# Substitutions in a minibinder against a DUF1801 protein

The target was a bacterial DUF1801 domain-containing protein.

Target sequence: MSEYIAIFPAPVRAKLKKIRAIVRKNAPGALEKMSYGMPAYSLNGVLVYFNAFEKHIGIYIMPSAITHFQKEIAGYSTSKGTIRLPLEGRLPEGLIARIVRFRVKENAAKKNQSAASYHRAKKKARKSKV

Starting minibinder sequence: MSLVEQLIEIIEKGEGTQEEVHEQVYQHFLDAGEPLTEEDFELLVEAYLKKFGPDSPPETMSDIMELEELNDMIKAQ

A model of the two together, with the target as the first chain:
């Protein structure tokens, strides 16, 4: 982790350290490691990843979080399960914290479900949205 | 063939959009009910990027996270 952050310019390092701190504060007990060359967190399963790119920081949060926070993230570039935070300007620290807590809650809720049951519930939710 | 090799074959031979192929991968993994390793997931990332191009890393990582979620649930049973 520290070796990963050290490779970036000082302004980017400061933002990466802030995101790391927010994740650790809002997901106490999460395992921190490097996966696929990026910071990775797990707590009752996969939680979040983040990575710095040339002009943005990508946070990988799952499609469910994108849907849940759709209004709050409307001003950001997003994909299926990723939000892109510009390197310019201030980090949305409150939003990042709420996303992390939402993901912790989702993982805790699925802990008591079988894979098949969870998949069926996920398909039902998709149908009700269409 | 191992489960990861079966999943890679589905990716390589799959027709349609990345979303459509990913649903086939997810369903096959769910039906198999067998856990994968971290090394297996690295191979899956490579297979997705090879099939759908390096221009889809955000979508690929979202798909991989969904498979990791499934793997976590399989291991918890």
């Amino acid at each position: 982790m520290s070796e990963y952050i050290a490779i970036f310019p000082a302004p980017v390092r400061a933002k990466l350290k802030k995101i790391r701190a927010i994740v650790r504060k809002n997901a106490p007990g999460a395992l921190e490691k490097m996966s696929y060359g990026m910071p990775a967190y797990s707590l009752n399963g996969v939680l979040v990843y983040f990575n710095a790119f040339e002009k943005h920081i990508g946070i990988y949060i799952m499609p469910s979080a994108i849907t849940h926070f759709q209004k709050e993230i409307a001003g950001y570039s997003t994909s299926k399960g990723t939000i892109r935070l510009p390197l310019e300007g201030r980090l949305p620290e409150g939003l990042i914290a709420r996303i992390v807590r939402f993901r912790v809650k989702e993982n805790a809720a699925k802990k008591n479900q079988s894979a098949a049951s969870y998949h069926r519930a996920k398909k039902k939710a998709r149908k009700s949205k269409v | 063939m191992s489960l990861v090799e079966q999943l890679i074959e589905i990716i390589e031979k799959g027709e349609g959009t990345q979303e459509e192929v990913h649903e086939q991968v997810y369903q096959h993994f769910l039906d198999a009910g067998e856990p994968l390793t971290e090394e297996d997931f690295e191979l899956l990332v490579e297979a997705y990027l090879k099939k759908f191009g390096p221009d889809s890393p955000p979508e690929t990582m979202s798909d991989i996270m969904e498979l990791e979620e499934l793997n976590d649930m399989i291991k918890a049973q």

Every structure and binding outcome described here came from prediction, and none was measured.

## 1. Glu69→Arg

Glu69→Arg was predicted to impair binding relative to the starting design, which remained the template, meaning the best design so far. In binder helix 4, the glutamate had formed a salt bridge with target Lys110 and a hydrogen bond to Tyr118. Arginine found a hydrogen bond to target Asn107 instead, but brought its positive charge close to Arg103 and Lys110. In this setting, the new bond may not have made up for the poorer electrostatics.

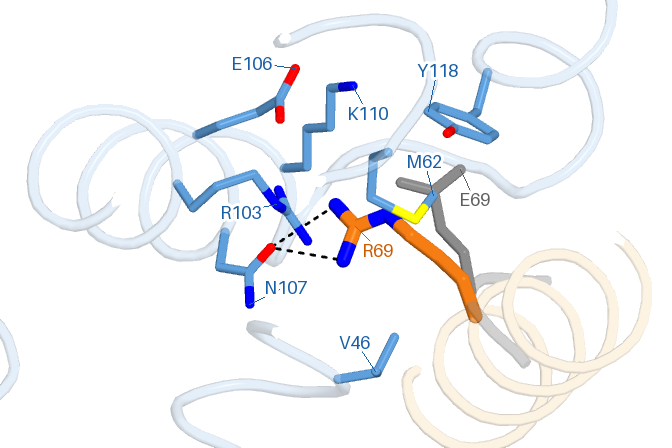
Glu69→Arg near target Arg103, Asn107, Lys110 and Tyr118, with the old side chain gray, the new one orange and target residues blue. Each close-up shows one of several predicted models, with close polar atoms joined by dashes; some don't hold up in repeat predictions, and the text doesn't count them.

## 2. Val45→Phe

The calculation favored Val45→Phe, and this variant became the template. Both side chains packed against target Tyr36 from binder helix 3, though phenylalanine plausibly offered the tyrosine a broader surface. The binder also shifted: its Leu30 left target Ala115 for Tyr118, Ala121 and Lys122, while its Glu23 and Tyr26 lost contact with target Lys123 and His119, respectively. The benefit could have come from the ring itself or from this repositioning.

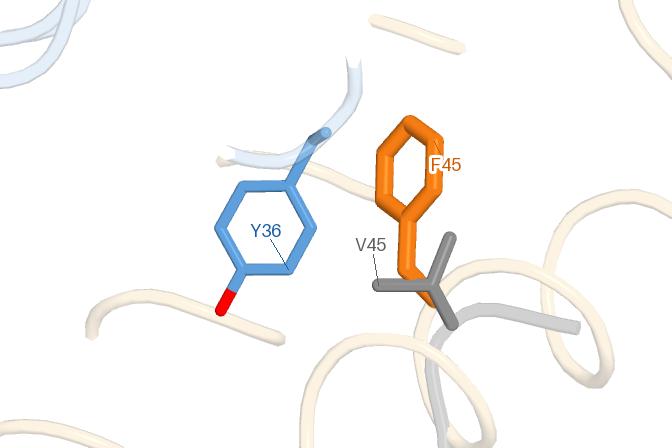
Val45→Phe beside target Tyr36.

## 3. Leu30→Lys

Leu30→Lys, in binder helix 2, was predicted to destabilize the complex and was dropped. Leucine had rested against target Tyr118, Ala121 and Lys122, with backbone hydrogen bonds to Tyr118 and Lys122. Lysine made no lasting contact, and binder Leu70 and Met73 also came away from target Tyr118. A positive, flexible side chain probably suited neither this nonpolar packing nor the lysine-rich target helix.

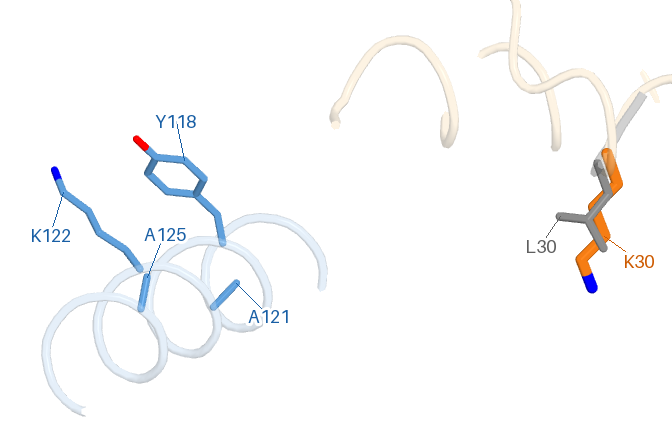
Leu30→Lys with target Tyr118, Ala121, Lys122 and Ala125.

## 4. Pro57→Phe

The predicted effect of Pro57→Phe was positive, and the substitution was carried forward. Early in binder helix 4, proline had only grazed target Tyr60, whereas phenylalanine packed against Met38, Phe53 and Tyr60. Covering this hydrophobic patch likely outweighed the accompanying loss of the salt bridge between binder Asp63 and target Lys80.

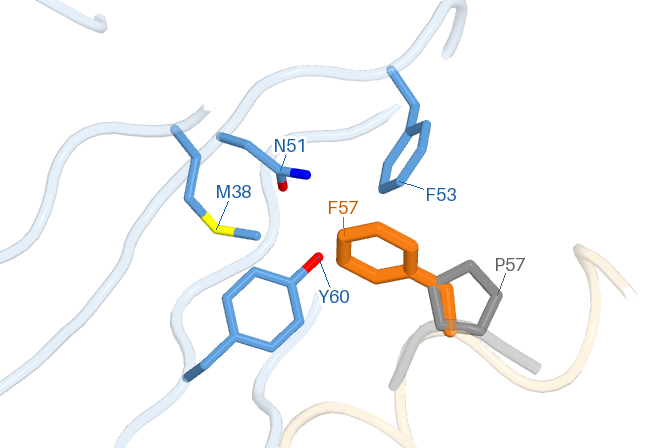
Pro57→Phe among target Met38, Asn51, Phe53 and Tyr60.

## 5. Asp63→Thr

Asp63→Thr left predicted binding essentially unchanged, so the template stood. This aspartate in binder helix 4 now only brushed target Lys80, and threonine had no consistent partner. Elsewhere, binder Gln27 gained packing against target Ala125, while contacts including that of binder Ser62 with target Lys80 lapsed. The position appeared to contribute little.

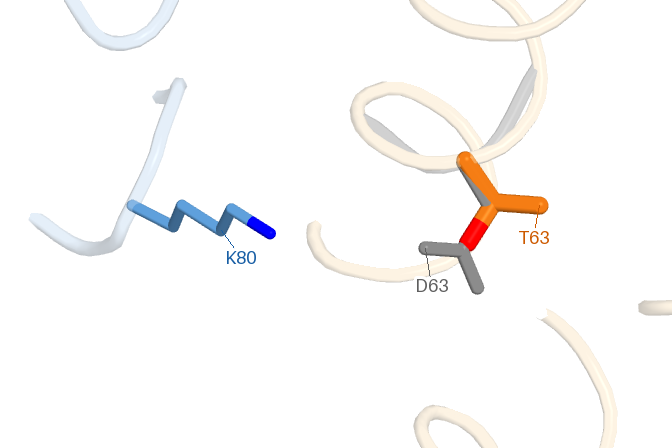
Asp63→Thr and target Lys80.

## 6. Phe57→Lys

Phe57→Lys was disfavored by the calculation, and phenylalanine stayed. The ring's packing against target Met38, Phe53 and Tyr60 gave way to glancing contacts with Tyr36, Met38, Asn51 and Phe53. Binder Asp63 and Glu66 gained salt bridges to target Lys80, but these apparently could not compensate for putting a charged side chain at a hydrophobic patch.

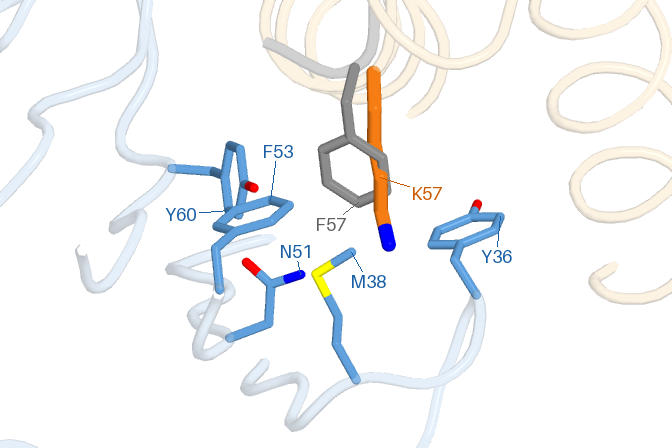
Phe57→Lys with target Tyr36, Met38, Asn51, Phe53 and Tyr60.

## 7. Glu38→Trp

Glu38→Trp was predicted to impair binding and was not kept. From binder helix 3, glutamate had made a salt bridge with target Lys33. Tryptophan lay against target Lys33, Ser35 and Tyr36, but had no charge to offer the lysine. The ion pair seemed to be worth more here than added bulk and packing.

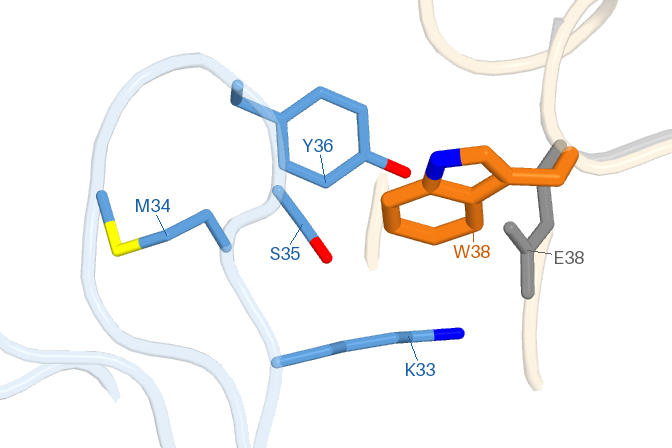
Glu38→Trp alongside target Lys33, Met34, Ser35 and Tyr36.

## 8. Ala76→Asn

For Ala76→Asn the predicted effect was negative, and the template was retained. Alanine, at the end of binder helix 4, had been in marginal contact with target Ser114, and asparagine held no contact steadily. Binder Met73 and Ile74 lost their packing against target Ser117 and Tyr118, respectively, although binder Asp63 regained its bridge to target Lys80. Asparagine is a poorer helix former than alanine and may have loosened this end of the helix.

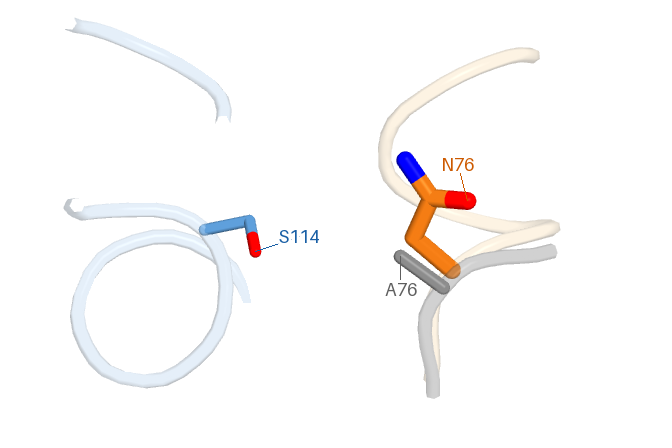
Ala76→Asn near target Ser114.

## 9. Glu68→Val

Glu68→Val was predicted to destabilize the complex severely and was discarded. This glutamate in binder helix 4 had hydrogen-bonded to target Tyr36 and Tyr49 while packing against Tyr36 and Val46. Valine kept only the Val46 contact. The binder shifted as well, and despite new contacts with target His119, its Leu30, Met73 and Ile74 each lost packing. The missing hydrogen bonds were the likely cause, perhaps compounded by placing a β-branched residue in a helix.

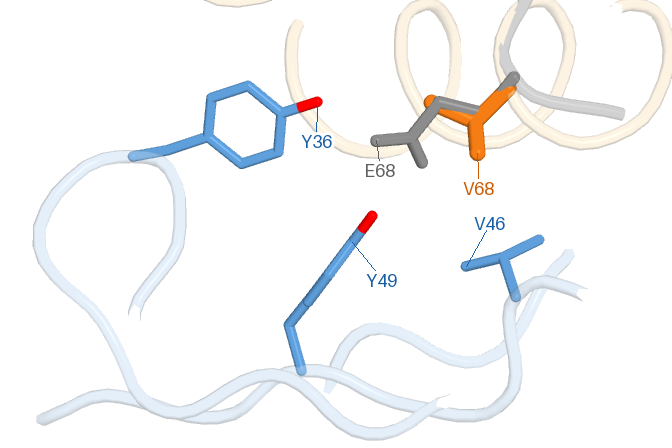
Glu68→Val with target Tyr36, Val46 and Tyr49.

## 10. Asp63→Tyr

The calculation was indifferent to Asp63→Tyr, which was not adopted. Aspartate had been just within reach of target Lys80, and the much larger tyrosine settled against nothing on the target. Binder Ser62 and Glu69 lost packing against target Lys80 and Lys110, respectively, at no evident cost. As with threonine, the result suggested a peripheral position.

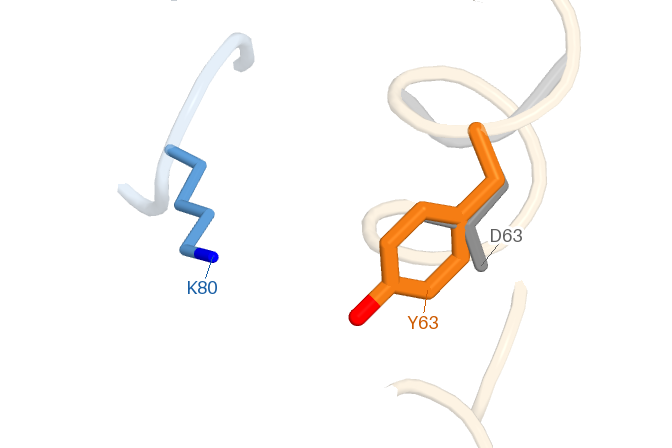
Asp63→Tyr and target Lys80.

## 11. Asp72→Glu

Asp72→Glu had a neutral predicted effect, leaving the template as it was. The extra methylene let this residue in binder helix 4 pack against target Gly45, where aspartate had only skimmed Gly45 and Val46. Binder Glu69 also picked up target Met62, while binder Ser62 lost target Lys80. These small exchanges apparently added up to little.

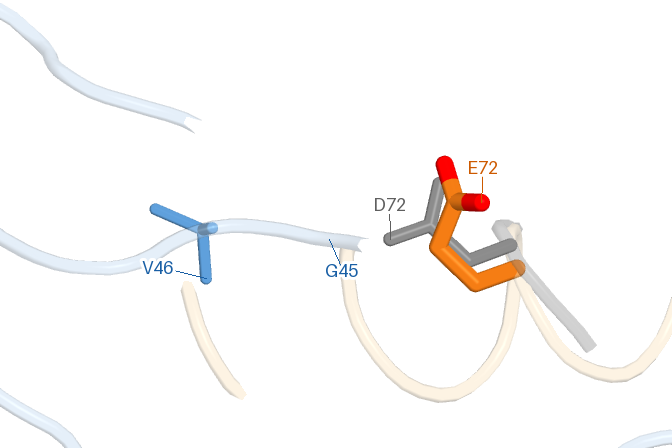
Asp72→Glu beside target Gly45 and Val46.

## 12. Gln27→Ser

Gln27→Ser was predicted neither to improve nor to impair binding, and was not carried forward. Neither side chain engaged the target consistently from this site in binder helix 2, which probably explained the tolerance. Elsewhere, binder Asp63 recovered its salt bridge with target Lys80, and binder Met73 slipped off target Ser117.

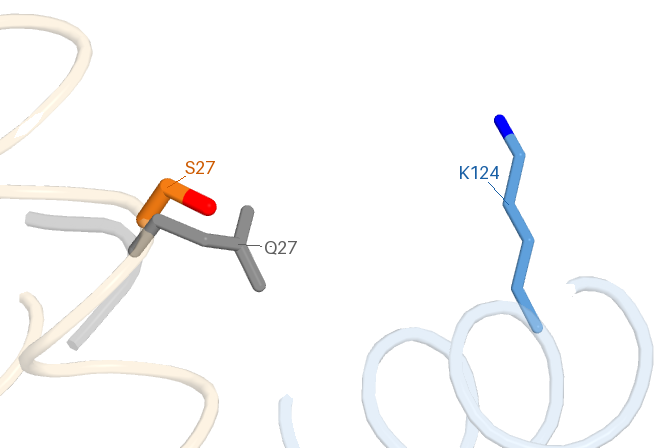
Gln27→Ser with target Lys124.

## 13. Phe57→Met

With Phe57→Met, the predicted stability of the complex was about the same, and the template kept its phenylalanine. Methionine packed against the same target residues, Met38, Phe53 and Tyr60, although binder Glu68 lost contact with target Val46. Taken with proline and lysine, this suggested that the patch called for a sizeable hydrophobic side chain, which did not have to be aromatic.

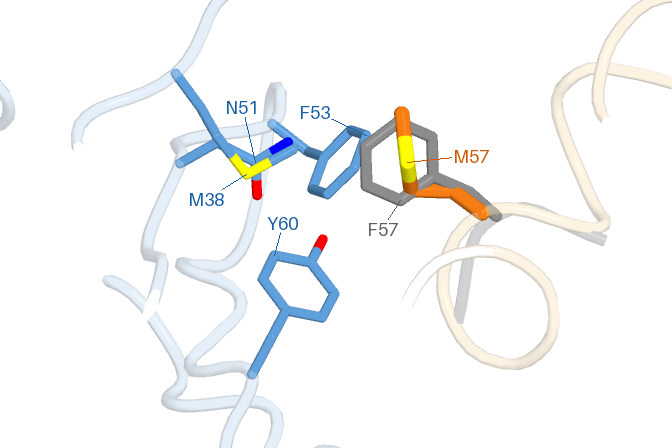
Phe57→Met among target Met38, Asn51, Phe53 and Tyr60.

## 14. Pro58→Ala

Pro58→Ala was predicted to improve binding, and it joined Val45→Phe/Pro57→Phe in the template. Proline and alanine both packed against target Thr82, so the contacts did not explain the gain. One possibility is that removing the rigid ring let the early part of binder helix 4 sit more comfortably, right beside the binder's Phe57.

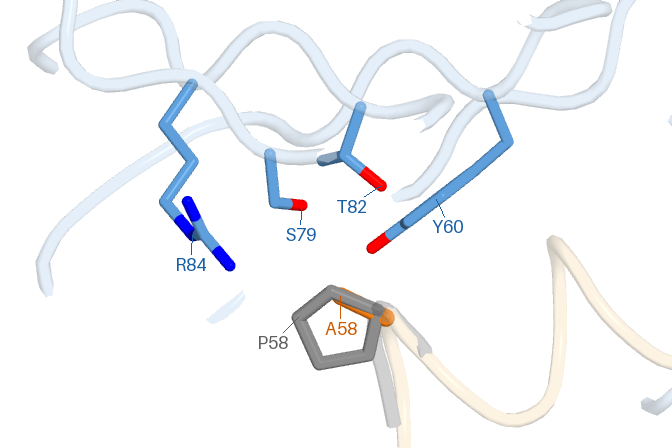
Pro58→Ala with target Tyr60, Ser79, Thr82 and Arg84.

## 15. Glu69→Arg

On the updated template, Glu69→Arg made no appreciable difference to predicted binding and was not kept. Arginine preserved the packing against target Met62 and again exchanged the Lys110 salt bridge for a hydrogen bond to Asn107, close to the positive charges of Arg103 and Lys110. This time it also packed against target Lys110. Binder Glu68 and Asp72 gained packing and Asp63 a salt bridge, while binder Leu30 lost contacts. The gains may have offset the charge penalty, implying that the cost seen in the first variant depended on its surroundings.

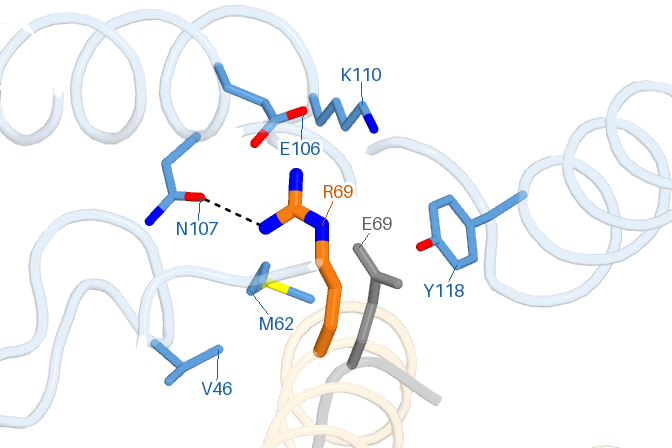
Glu69→Arg near target Met62, Asn107, Lys110 and Tyr118.

## 16. Glu38→Asp

Glu38→Asp was neither favored nor disfavored by the calculation, so glutamate remained. The shorter acid still formed the salt bridge with target Lys33, although a backbone hydrogen bond between binder Leu30 and target Lys122 disappeared. Set against the tryptophan variant, this pointed to negative charge mattering more than exact reach.

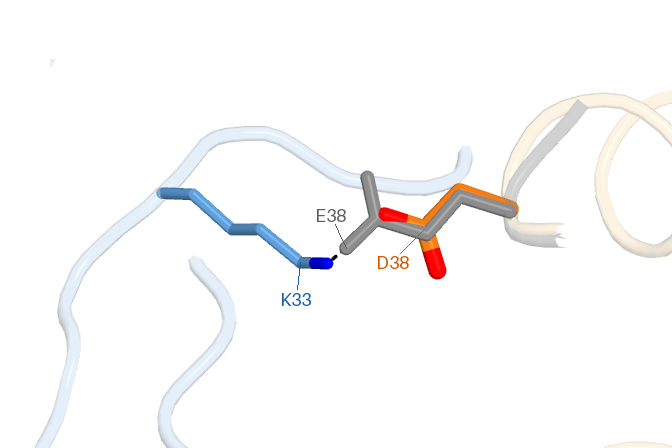
Glu38→Asp beside target Lys33.

## 17. Asp72→Glu

Asp72→Glu, now made with Ala58 in the binder, was again predicted to leave binding much as it was, and the template did not change. Light contact with target Gly45 and Val46 once more became packing against Gly45, while binder Leu30 lost its backbone hydrogen bond to target Lys122. Either acid seemed adequate beside this target loop.

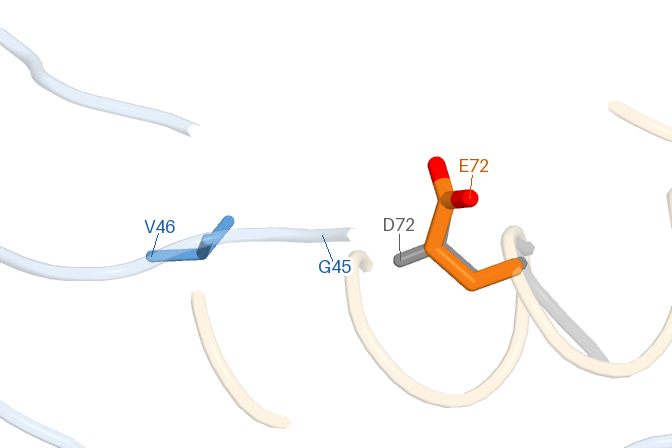
Asp72→Glu with target Gly45 and Val46.

## 18. Glu68→Gly

The calculation disfavored Glu68→Gly, and the glutamate was retained. Removing the side chain abolished the hydrogen bonds to target Tyr36 and Tyr49 and the packing against Tyr36, leaving only a faint contact with Val46. New packing between binder Asp72 and target Gly45 did not make up the difference. Valine and glycine both gave up the bonds to the tyrosines, making that loss a likely common cause, though both are also poorer helix formers than glutamate.

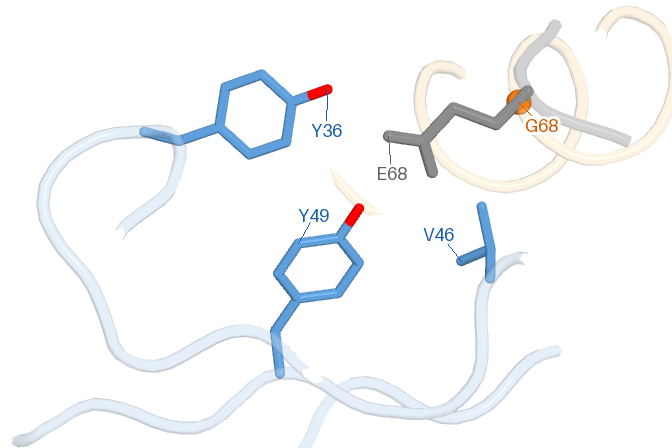
Glu68→Gly with target Tyr36, Val46 and Tyr49.

## The final design and what the target wants

The best design overall carried Val45→Phe/Pro57→Phe/Pro58→Ala. It was predicted to bind far better than the starting design, and its interface was modelled with confidence.

Final sequence: MSLVEQLIEIIEKGEGTQEEVHEQVYQHFLDAGEPLTEEDFELLFEAYLKKFGPDSFAETMSDIMELEELNDMIKAQ

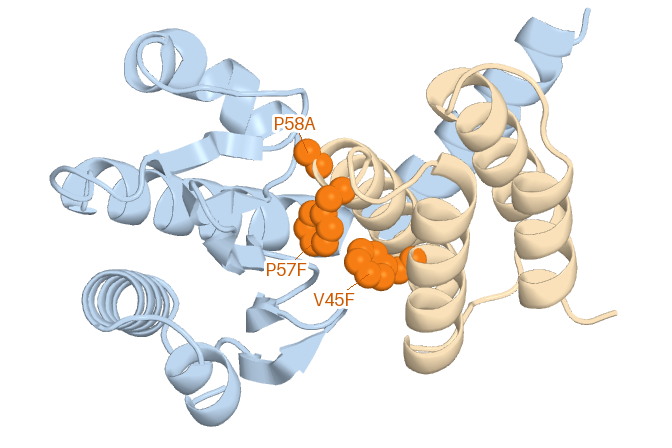
The whole final complex, with the target pale blue, the binder pale orange and the side chains that differ from the start as orange spheres.

The predictions favored a binder that covered the target's exposed aromatic and hydrophobic residues. Phenylalanine was preferred to valine at binder position 45, against target Tyr36. Position 57 did best with a large nonpolar residue, phenylalanine or methionine, against target Met38, Phe53 and Tyr60, and alanine was preferred to proline at binder position 58. Binder Leu30 supplied nonpolar packing against the target helix bearing Tyr118, a residue also contacted by binder Leu70, Met73 and Ile74. Binder Met61 and Met65 lay across target Tyr49 and Tyr60. Positions 61, 65, 70, 73 and 74 were never varied, so their importance rested on modelled contacts alone.

Among the binder's polar residues, the calculation most clearly favored Glu68, hydrogen-bonded to target Tyr36 and Tyr49, and an acid of either length at position 38, facing target Lys33. Opposite target Lys110, glutamate was the safer choice at binder position 69, though arginine was tolerated on a later template. Binder positions 27, 63 and 72 were insensitive to the substitutions tried.

The predictions argued against lysine at binder positions 30 and 57, trading the acid at 38 for aromatic bulk, asparagine in place of Ala76 and, above all, giving up the hydrogen-bonding glutamate at 68.